User: A helix of Mini-ribonuclease 3 carries a tyrosine that meets several side chains of this minibinder. Here are the sequences.

Target: MDNQQDNHIKLLNPLTLAYMGDAVLDQYVRTYIVLKLKSKPNKLHQMSKKYVSAKSQAQTLEYLMEQEWFTDEEMDILKRGRNAKSHTKAKNTDVQTYRKSSAIEAVIGFLYLEKREERLEALLNKIITIVNER

Starting binder: MRELRRRQAELAAEVIREGFSFDEQQLAFMILYILRRLLDDHDDFSRESRRRLFREMRRLLRRARRSSDPDFRRLVRELRRLRRRLRRAIRAAQ

Co-folded model of the target and the binder:
Amino acid sequence: MDNQQDNHIKLLNPLTLAYMGDAVLDQYVRTYIVLKLKSKPNKLHQMSKKYVSAKSQAQTLEYLMEQEWFTDEEMDILKRGRNAKSHTKAKNTDVQTYRKSSAIEAVIGFLYLEKREERLEALLNKIITIVNER
Amino acid sequence: MRELRRRQAELAAEVIREGFSFDEQQLAFMILYILRRLLDDHDDFSRESRRRLFREMRRLLRRARRSSDPDFRRLVRELRRLRRRLRRAIRAAQ
């Protein structure tokens, strides 16, 4: 019923994975904010931006890459999103925030859909720690 | 931008609710992801990056339009309309 479809998660488009990862990260961050800061609901969006904005996610990915934190499998997910054949050669620097932010969300989505619960939680907590120490 | 965010969320819910094929769902989710990024984070992107994202959505929309499912083709028209409205809104804010 379920396991046959799980074997295809690596084949999902990286943006499909990022779509899932976006929701997973957002939910985890909101949970953290509510439990730690006891904030009013109308402040959740503003407070979450320091964790989930494209700029913040790109900086977090850069740090994790420098620390060589990702497994080989996770690195494969990151590279597929960045290596997608674009007919137009990127002018390189100007698209990196989007590509980096979608890449880390693709890893989150991959871990979620693969049900790698311990690894997923480690990544999510690491993201929160990195942003808090920034 | 608030109305555009609500519309993006409505279309995303429609994709989840409908029984579109796997390929159709993937195309829709890819377009919806780019839309959401631009809605929430366009100020984080350079002008060239935003242009590339709008071009990427255009390519995805052209692929999606080939579907034979009329309900999916209607969804694609709504996504194209949202892309156009979003591009105009971002340009007006510049």

Advisor: That is target Y98, touched by the binder's second and third helices and the loop between them. Every structure and outcome here is a prediction, with no binding measurements behind it.

User: Binder Y33 and R37 both bond to target E105, D41 to target A54's backbone, and E48 grazes target D94. Do Y33W, R37H, D41M and E48Q cost us binding?

Advisor: Yes, predicted binding falls sharply, and no reliable complex emerges. Disturbing both partners of E105 may be responsible.

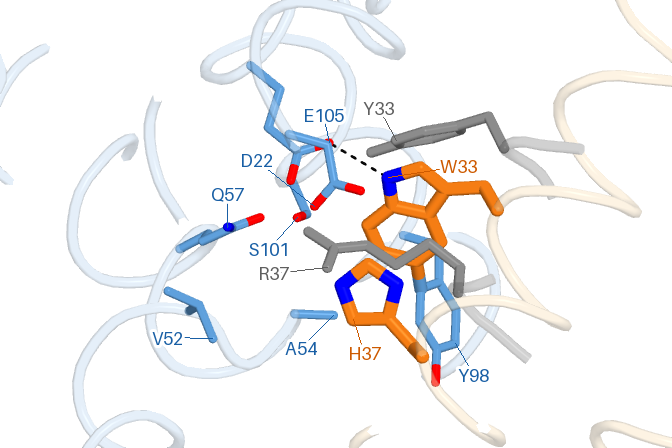
Y33W and R37H near target Y98 and E105, with old side chains gray, new ones orange and target residues blue. Only one of the repeated predictions is pictured each time, with dashes for its possible hydrogen bonds; the text goes by what most predictions agree on, which may be fewer bonds.

User: Binder I16 grazes target Y19, S49 bonds to target D94's backbone, and R37 salt-bridges target E105. Should I16F, R37H and S49M be avoided?

Advisor: Together, yes: predicted binding drops steeply, with no dependable pose. Histidine, shorter than arginine and mostly uncharged, is a suspect in both trials.

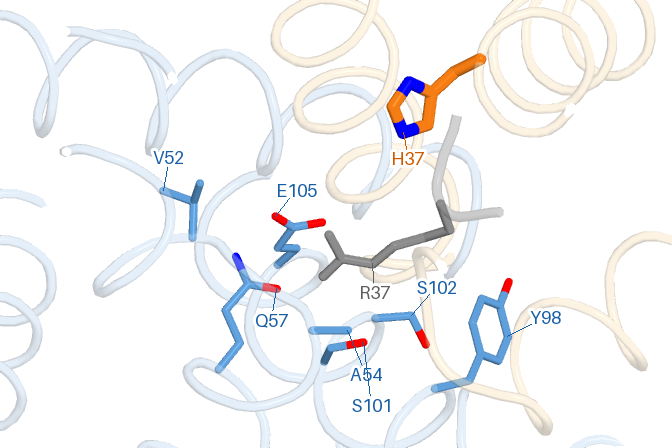
R37H, overlaid on the earlier pose, near target Q57, S101 and E105.

User: Binder Q26 bonds to target N13 and T16, Y33 lies against target L15, A18 and Y19, and R52 touches target V95. Would Q26S, Y33L and R52E outcompete the starting design?

Advisor: No, the variant would plausibly lose badly. Its placement is uncertain, though leucine cannot supply tyrosine's hydrogen bond to target E105.

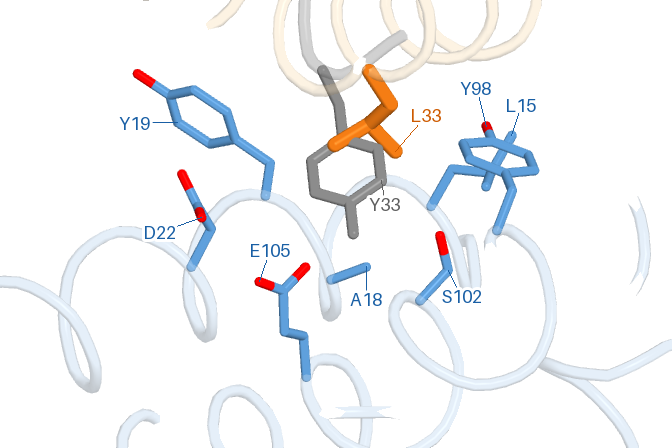
Y33L near target L15, Y19 and E105.

User: Binder D44 bonds to the backbone of target A54 and K55, R52 lies near target R99, and L53 touches target Y98. With D44E, R52F and L53Q, is binding predicted to drop?

Advisor: No, it's predicted to rise, and these carry forward. Binder E44 adds a bond to target S53, Q53 still touches target Y98, and F52 rests on target V95 and Y98. Removing a positive charge beside R99 may help.

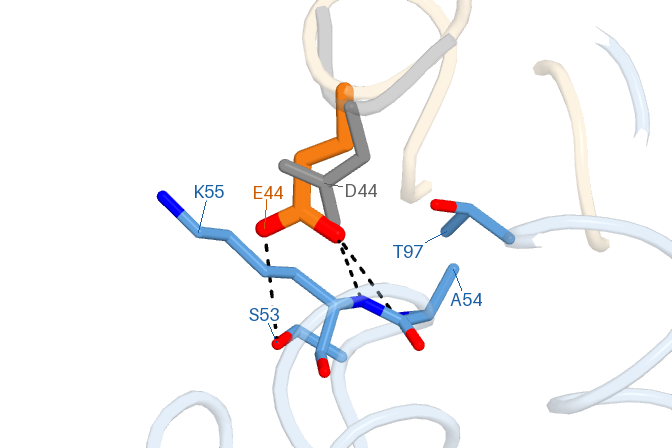
D44E near target S53, A54 and K55.

User: Binder F22 touches target L12, and F45 touches target A54, T97 and Y98. Do F22V and F45R push affinity up or down?

Advisor: Far down, in the prediction, leaving no trustworthy pose. Losing two rings probably removes useful nonpolar packing.

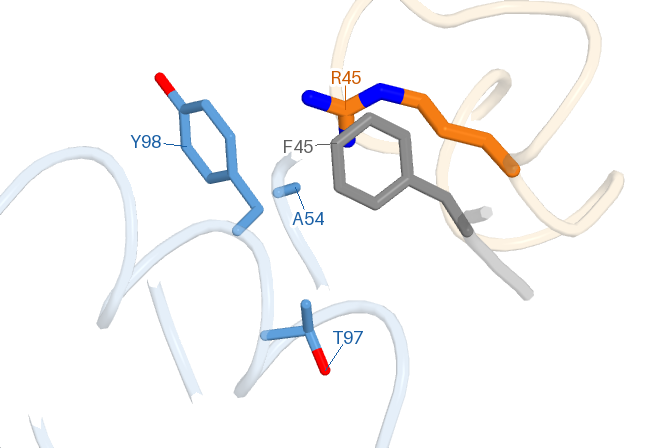
F45R near target A54, T97 and Y98.

User: Binder M30 touches target N13 and L15, and R36 salt-bridges target D22. What happens to binding with M30Q and R36K?

Advisor: It likely goes up, and both are kept. Binder K36 preserves the salt bridge, while Q30 retains methionine's contacts and bonds to target T16. An amide may suit this partly polar patch.

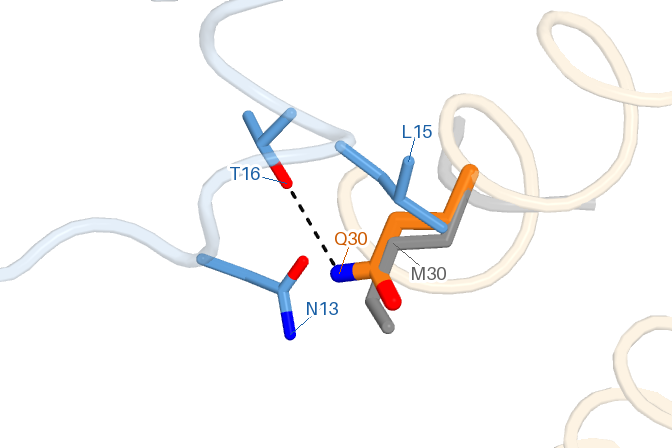
M30Q near target N13, L15 and T16.

User: Binder F29 and Y33 both lean on target Y19. Do F29Y and Y33T cost us anything?

Advisor: Yes, much of the predicted binding, and no clear pose remains. Threonine is probably too short to span target L15 to E105, though the added hydroxyl at binder position 29 could also matter.

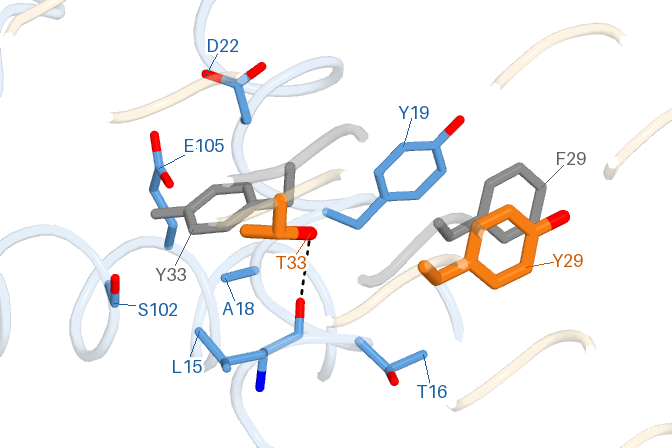
Y33T and F29Y near target L15, Y19 and E105.

User: Binder D41 touches target S53 and A54, while D40 and R55 make no lasting contact. Should D40R, D41E and R55G be avoided?

Advisor: As a set, yes: predicted binding drops. Binder R40 gains a salt bridge to target D22, but E44 loses bonds to target S53 and A54. Glycine may also loosen the binder's third helix.

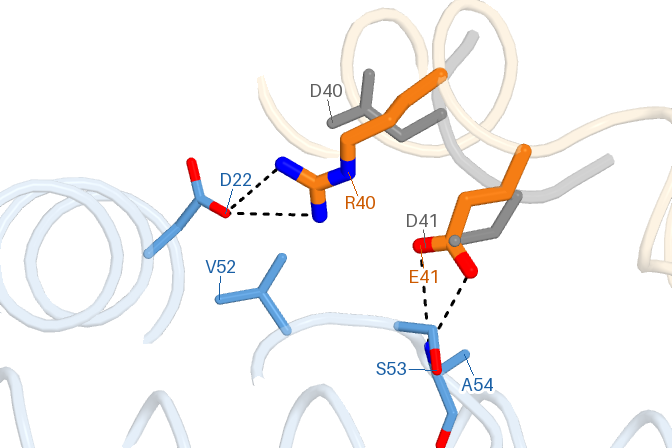
D41E and D40R near target D22, S53 and A54.

User: Binder D41 bonds to target A54's backbone, and Q53 touches target Y98. Would D41E with Q53I outcompete the best design so far?

Advisor: No, it would plausibly lose. Both new residues keep those contacts, but binder E44 loses its bonds to target S53, A54 and K55, perhaps crowded by the longer glutamate.

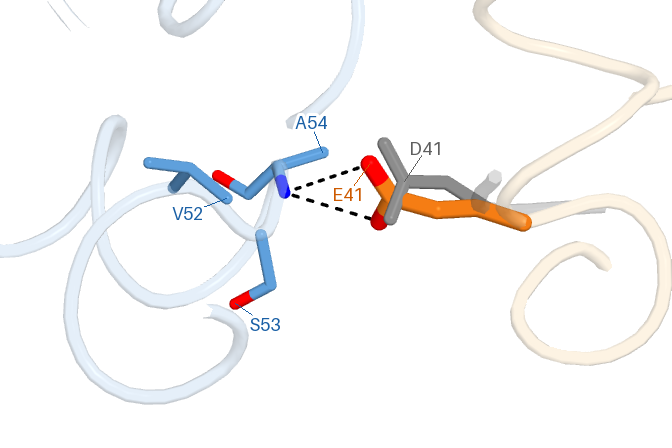
D41E near target V52, S53 and A54.

User: Binder Q8 has no steady contact, A12 grazes target Y19, D41 touches target S53 and A54, and S49 touches target D94 and V95. Assuming Q8Y, A12D, D41E and S49T, is binding predicted to drop?

Advisor: No, it's predicted to rise, and all four carry forward. Binder D12 bonds to target Y19, and T49 bonds to target D94 and V95's backbone while packing against Y98. Binder Y8 makes no steady contact. Binder E44 again loses its bonds, so the new contacts may outweigh that loss.

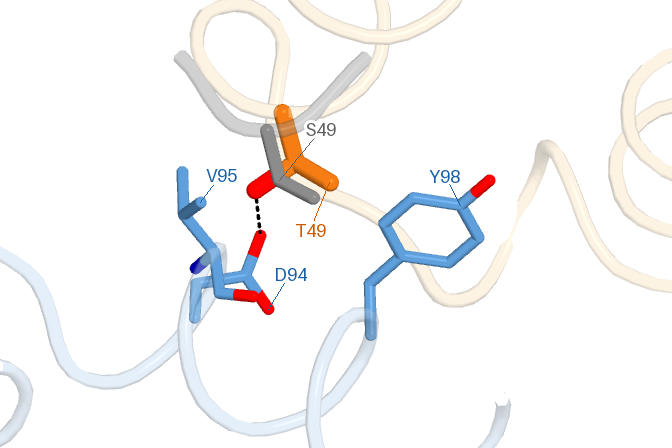
S49T near target D94, V95 and Y98.

User: Binder F22 touches target L12, Q30 bonds to target T16, Y33 to target E105, and F52 covers target V95, Y98 and R99. Which way do F22R, Q30A, Y33H and F52L push affinity?

Advisor: Neither way, the prediction suggests, so they aren't kept. All four positions lose contacts, but binder H33 still touches target A18 and Y19 and bonds to E105. A compact polar ring may suffice there.

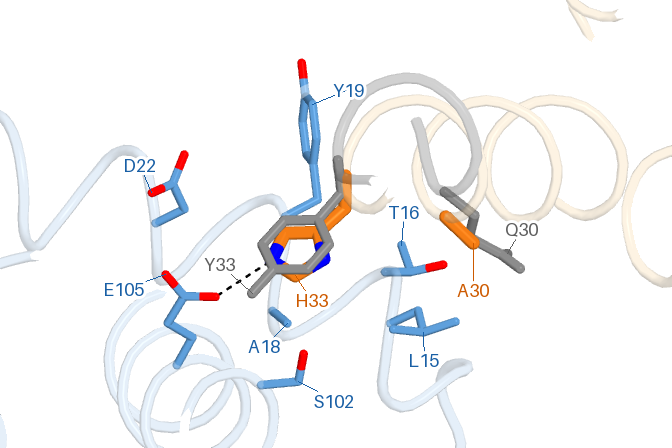
Y33H and Q30A near target L15, Y19 and E105.

User: Binder R37 bonds to target V52, Q57, S101 and E105, and F52 rests on target V95, Y98 and R99. What happens with R37D and F52L?

Advisor: Binding likely falls a long way. Binder D37 only grazes target Y98, and L52 retains Y98 alone. F52L was tolerated in the previous trial, so the likelier cause is losing arginine's network and putting an acid near target E105.

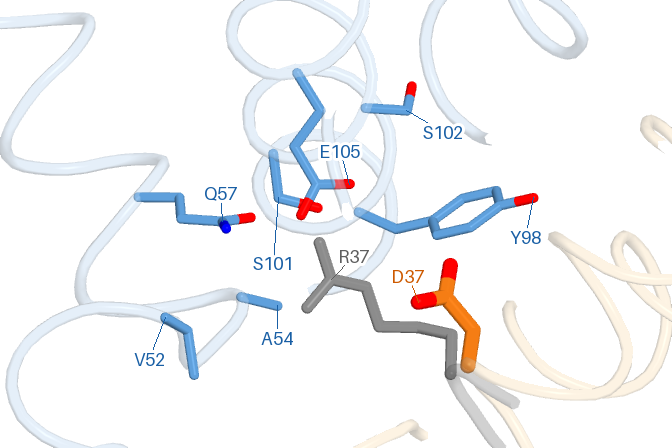
R37D near target Q57, S101 and E105.

User: Binder K36 salt-bridges target D22, while F52 and Q53 touch target Y98. Do K36F, F52L and Q53N cost us binding?

Advisor: Yes, heavily, by prediction. Binder N53 gains a bond to target Y98, and L52 keeps only target V95. Binder F36 lies against target D22 without balancing its charge, a plausible cause.

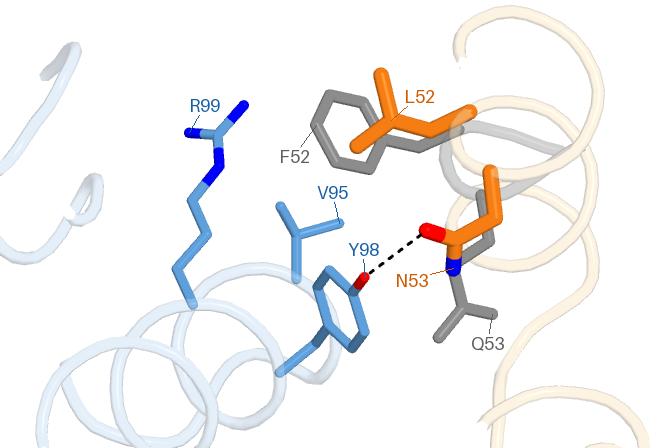
F52L and Q53N near target V95, Y98 and R99.

User: Binder A9 has no lasting contact, Q30 bonds to target T16, and R37 to target Q57, S101 and E105. Should A9N, Q30M and R37K be avoided?

Advisor: Not necessarily; they're predicted to be neutral, and the best design so far stays. Binder N9 remains unengaged and M30 loses the T16 bond. Binder K37 drops arginine's hydrogen bonds but salt-bridges target D22 and E105, suggesting that positive charge matters most.

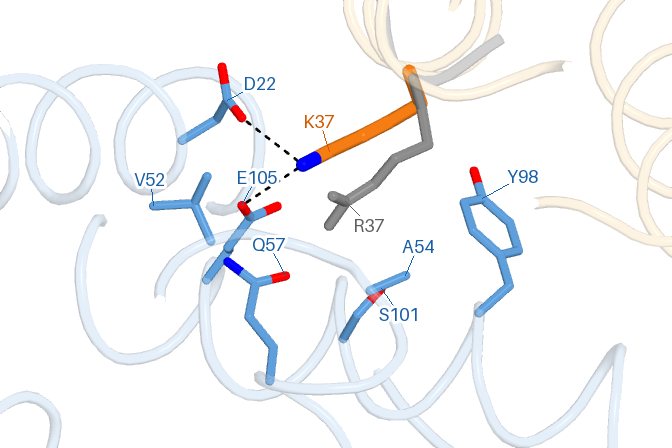
R37K near target D22, Y98 and E105.

User: Binder Q26 bonds to target T16, and F29 touches target Y19. Would Q26I with F29R outcompete the best design so far?

Advisor: No, it would plausibly trail far behind. Binder I26 touches target L12 and bonds to T16 through its own backbone, while R29 still meets target Y19. These contacts don't explain so large a loss.

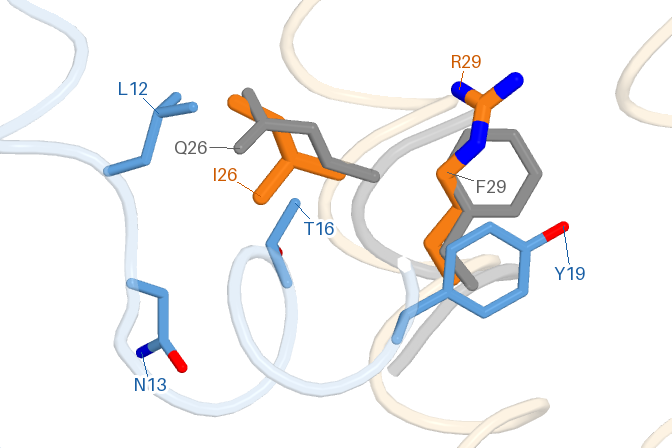
Q26I and F29R near target L12, T16 and Y19.

User: Binder I16 grazes target Y19, F45 touches target A54 and Y98, S46 bonds to target D94, and Q53 touches Y98. With I16L, F45H, S46K and Q53P, is binding predicted to drop?

Advisor: Yes, it's predicted to drop. Binder L16 and P53 keep similar contacts, but H45 disengages and K46 only brushes target D94. The loop probably loses its grip, and proline may distort the third helix.

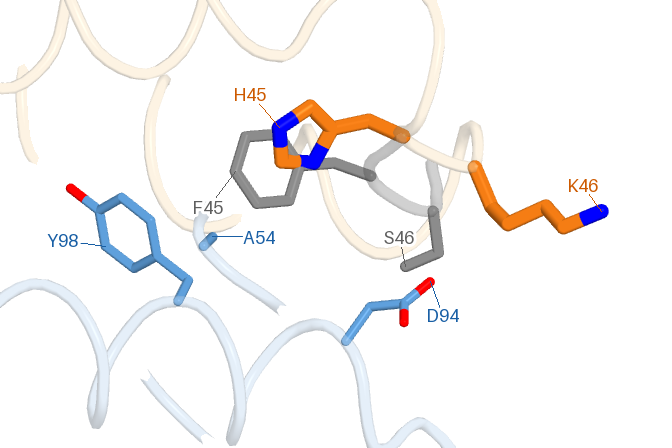
S46K and F45H near target A54, D94 and Y98.

User: Which design comes out best, and what does this target want?

Advisor: The best combines Q8Y, A12D, M30Q, R36K, D41E, D44E, S49T, R52F and L53Q, and is predicted to bind far better than the start.

Final binder: MRELRRRYAELDAEVIREGFSFDEQQLAFQILYILKRLLDEHDEFSRETRRFQFREMRRLLRRARRSSDPDFRRLVRELRRLRRRLRRAIRAAQ

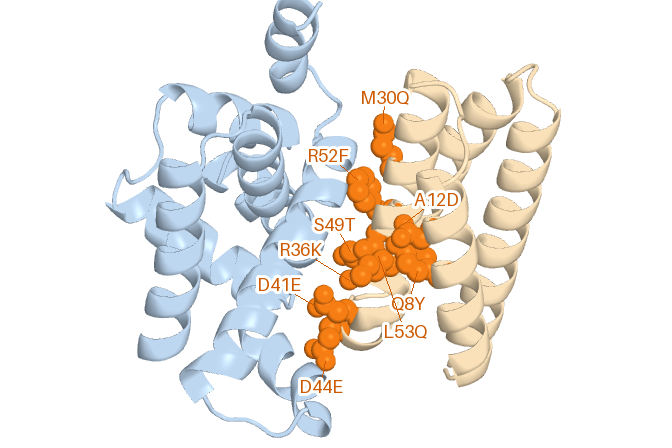
The whole final complex, with the target pale blue, the binder pale orange and changed side chains as orange spheres.

No substitution appears alone, so individual preferences are inferences. The predictions favor positive side chains at binder positions 36 and 37, facing target D22 and E105, and tyrosine or perhaps histidine at 33, bonding to E105. They favor phenylalanine at binder 29 against target Y19, and nonpolar packing from binder 45 and 52 around target Y98. Small hydroxyl side chains at binder 46 and 49 suit target D94, glutamines at 26 and 30 suit target T16, and aspartate at 12 reaches target Y19.

They disfavor combinations that remove the binder's positive charge at 36 or 37, put leucine, threonine or tryptophan at 33, replace F45 with a polar residue, or place glycine or proline in the third helix.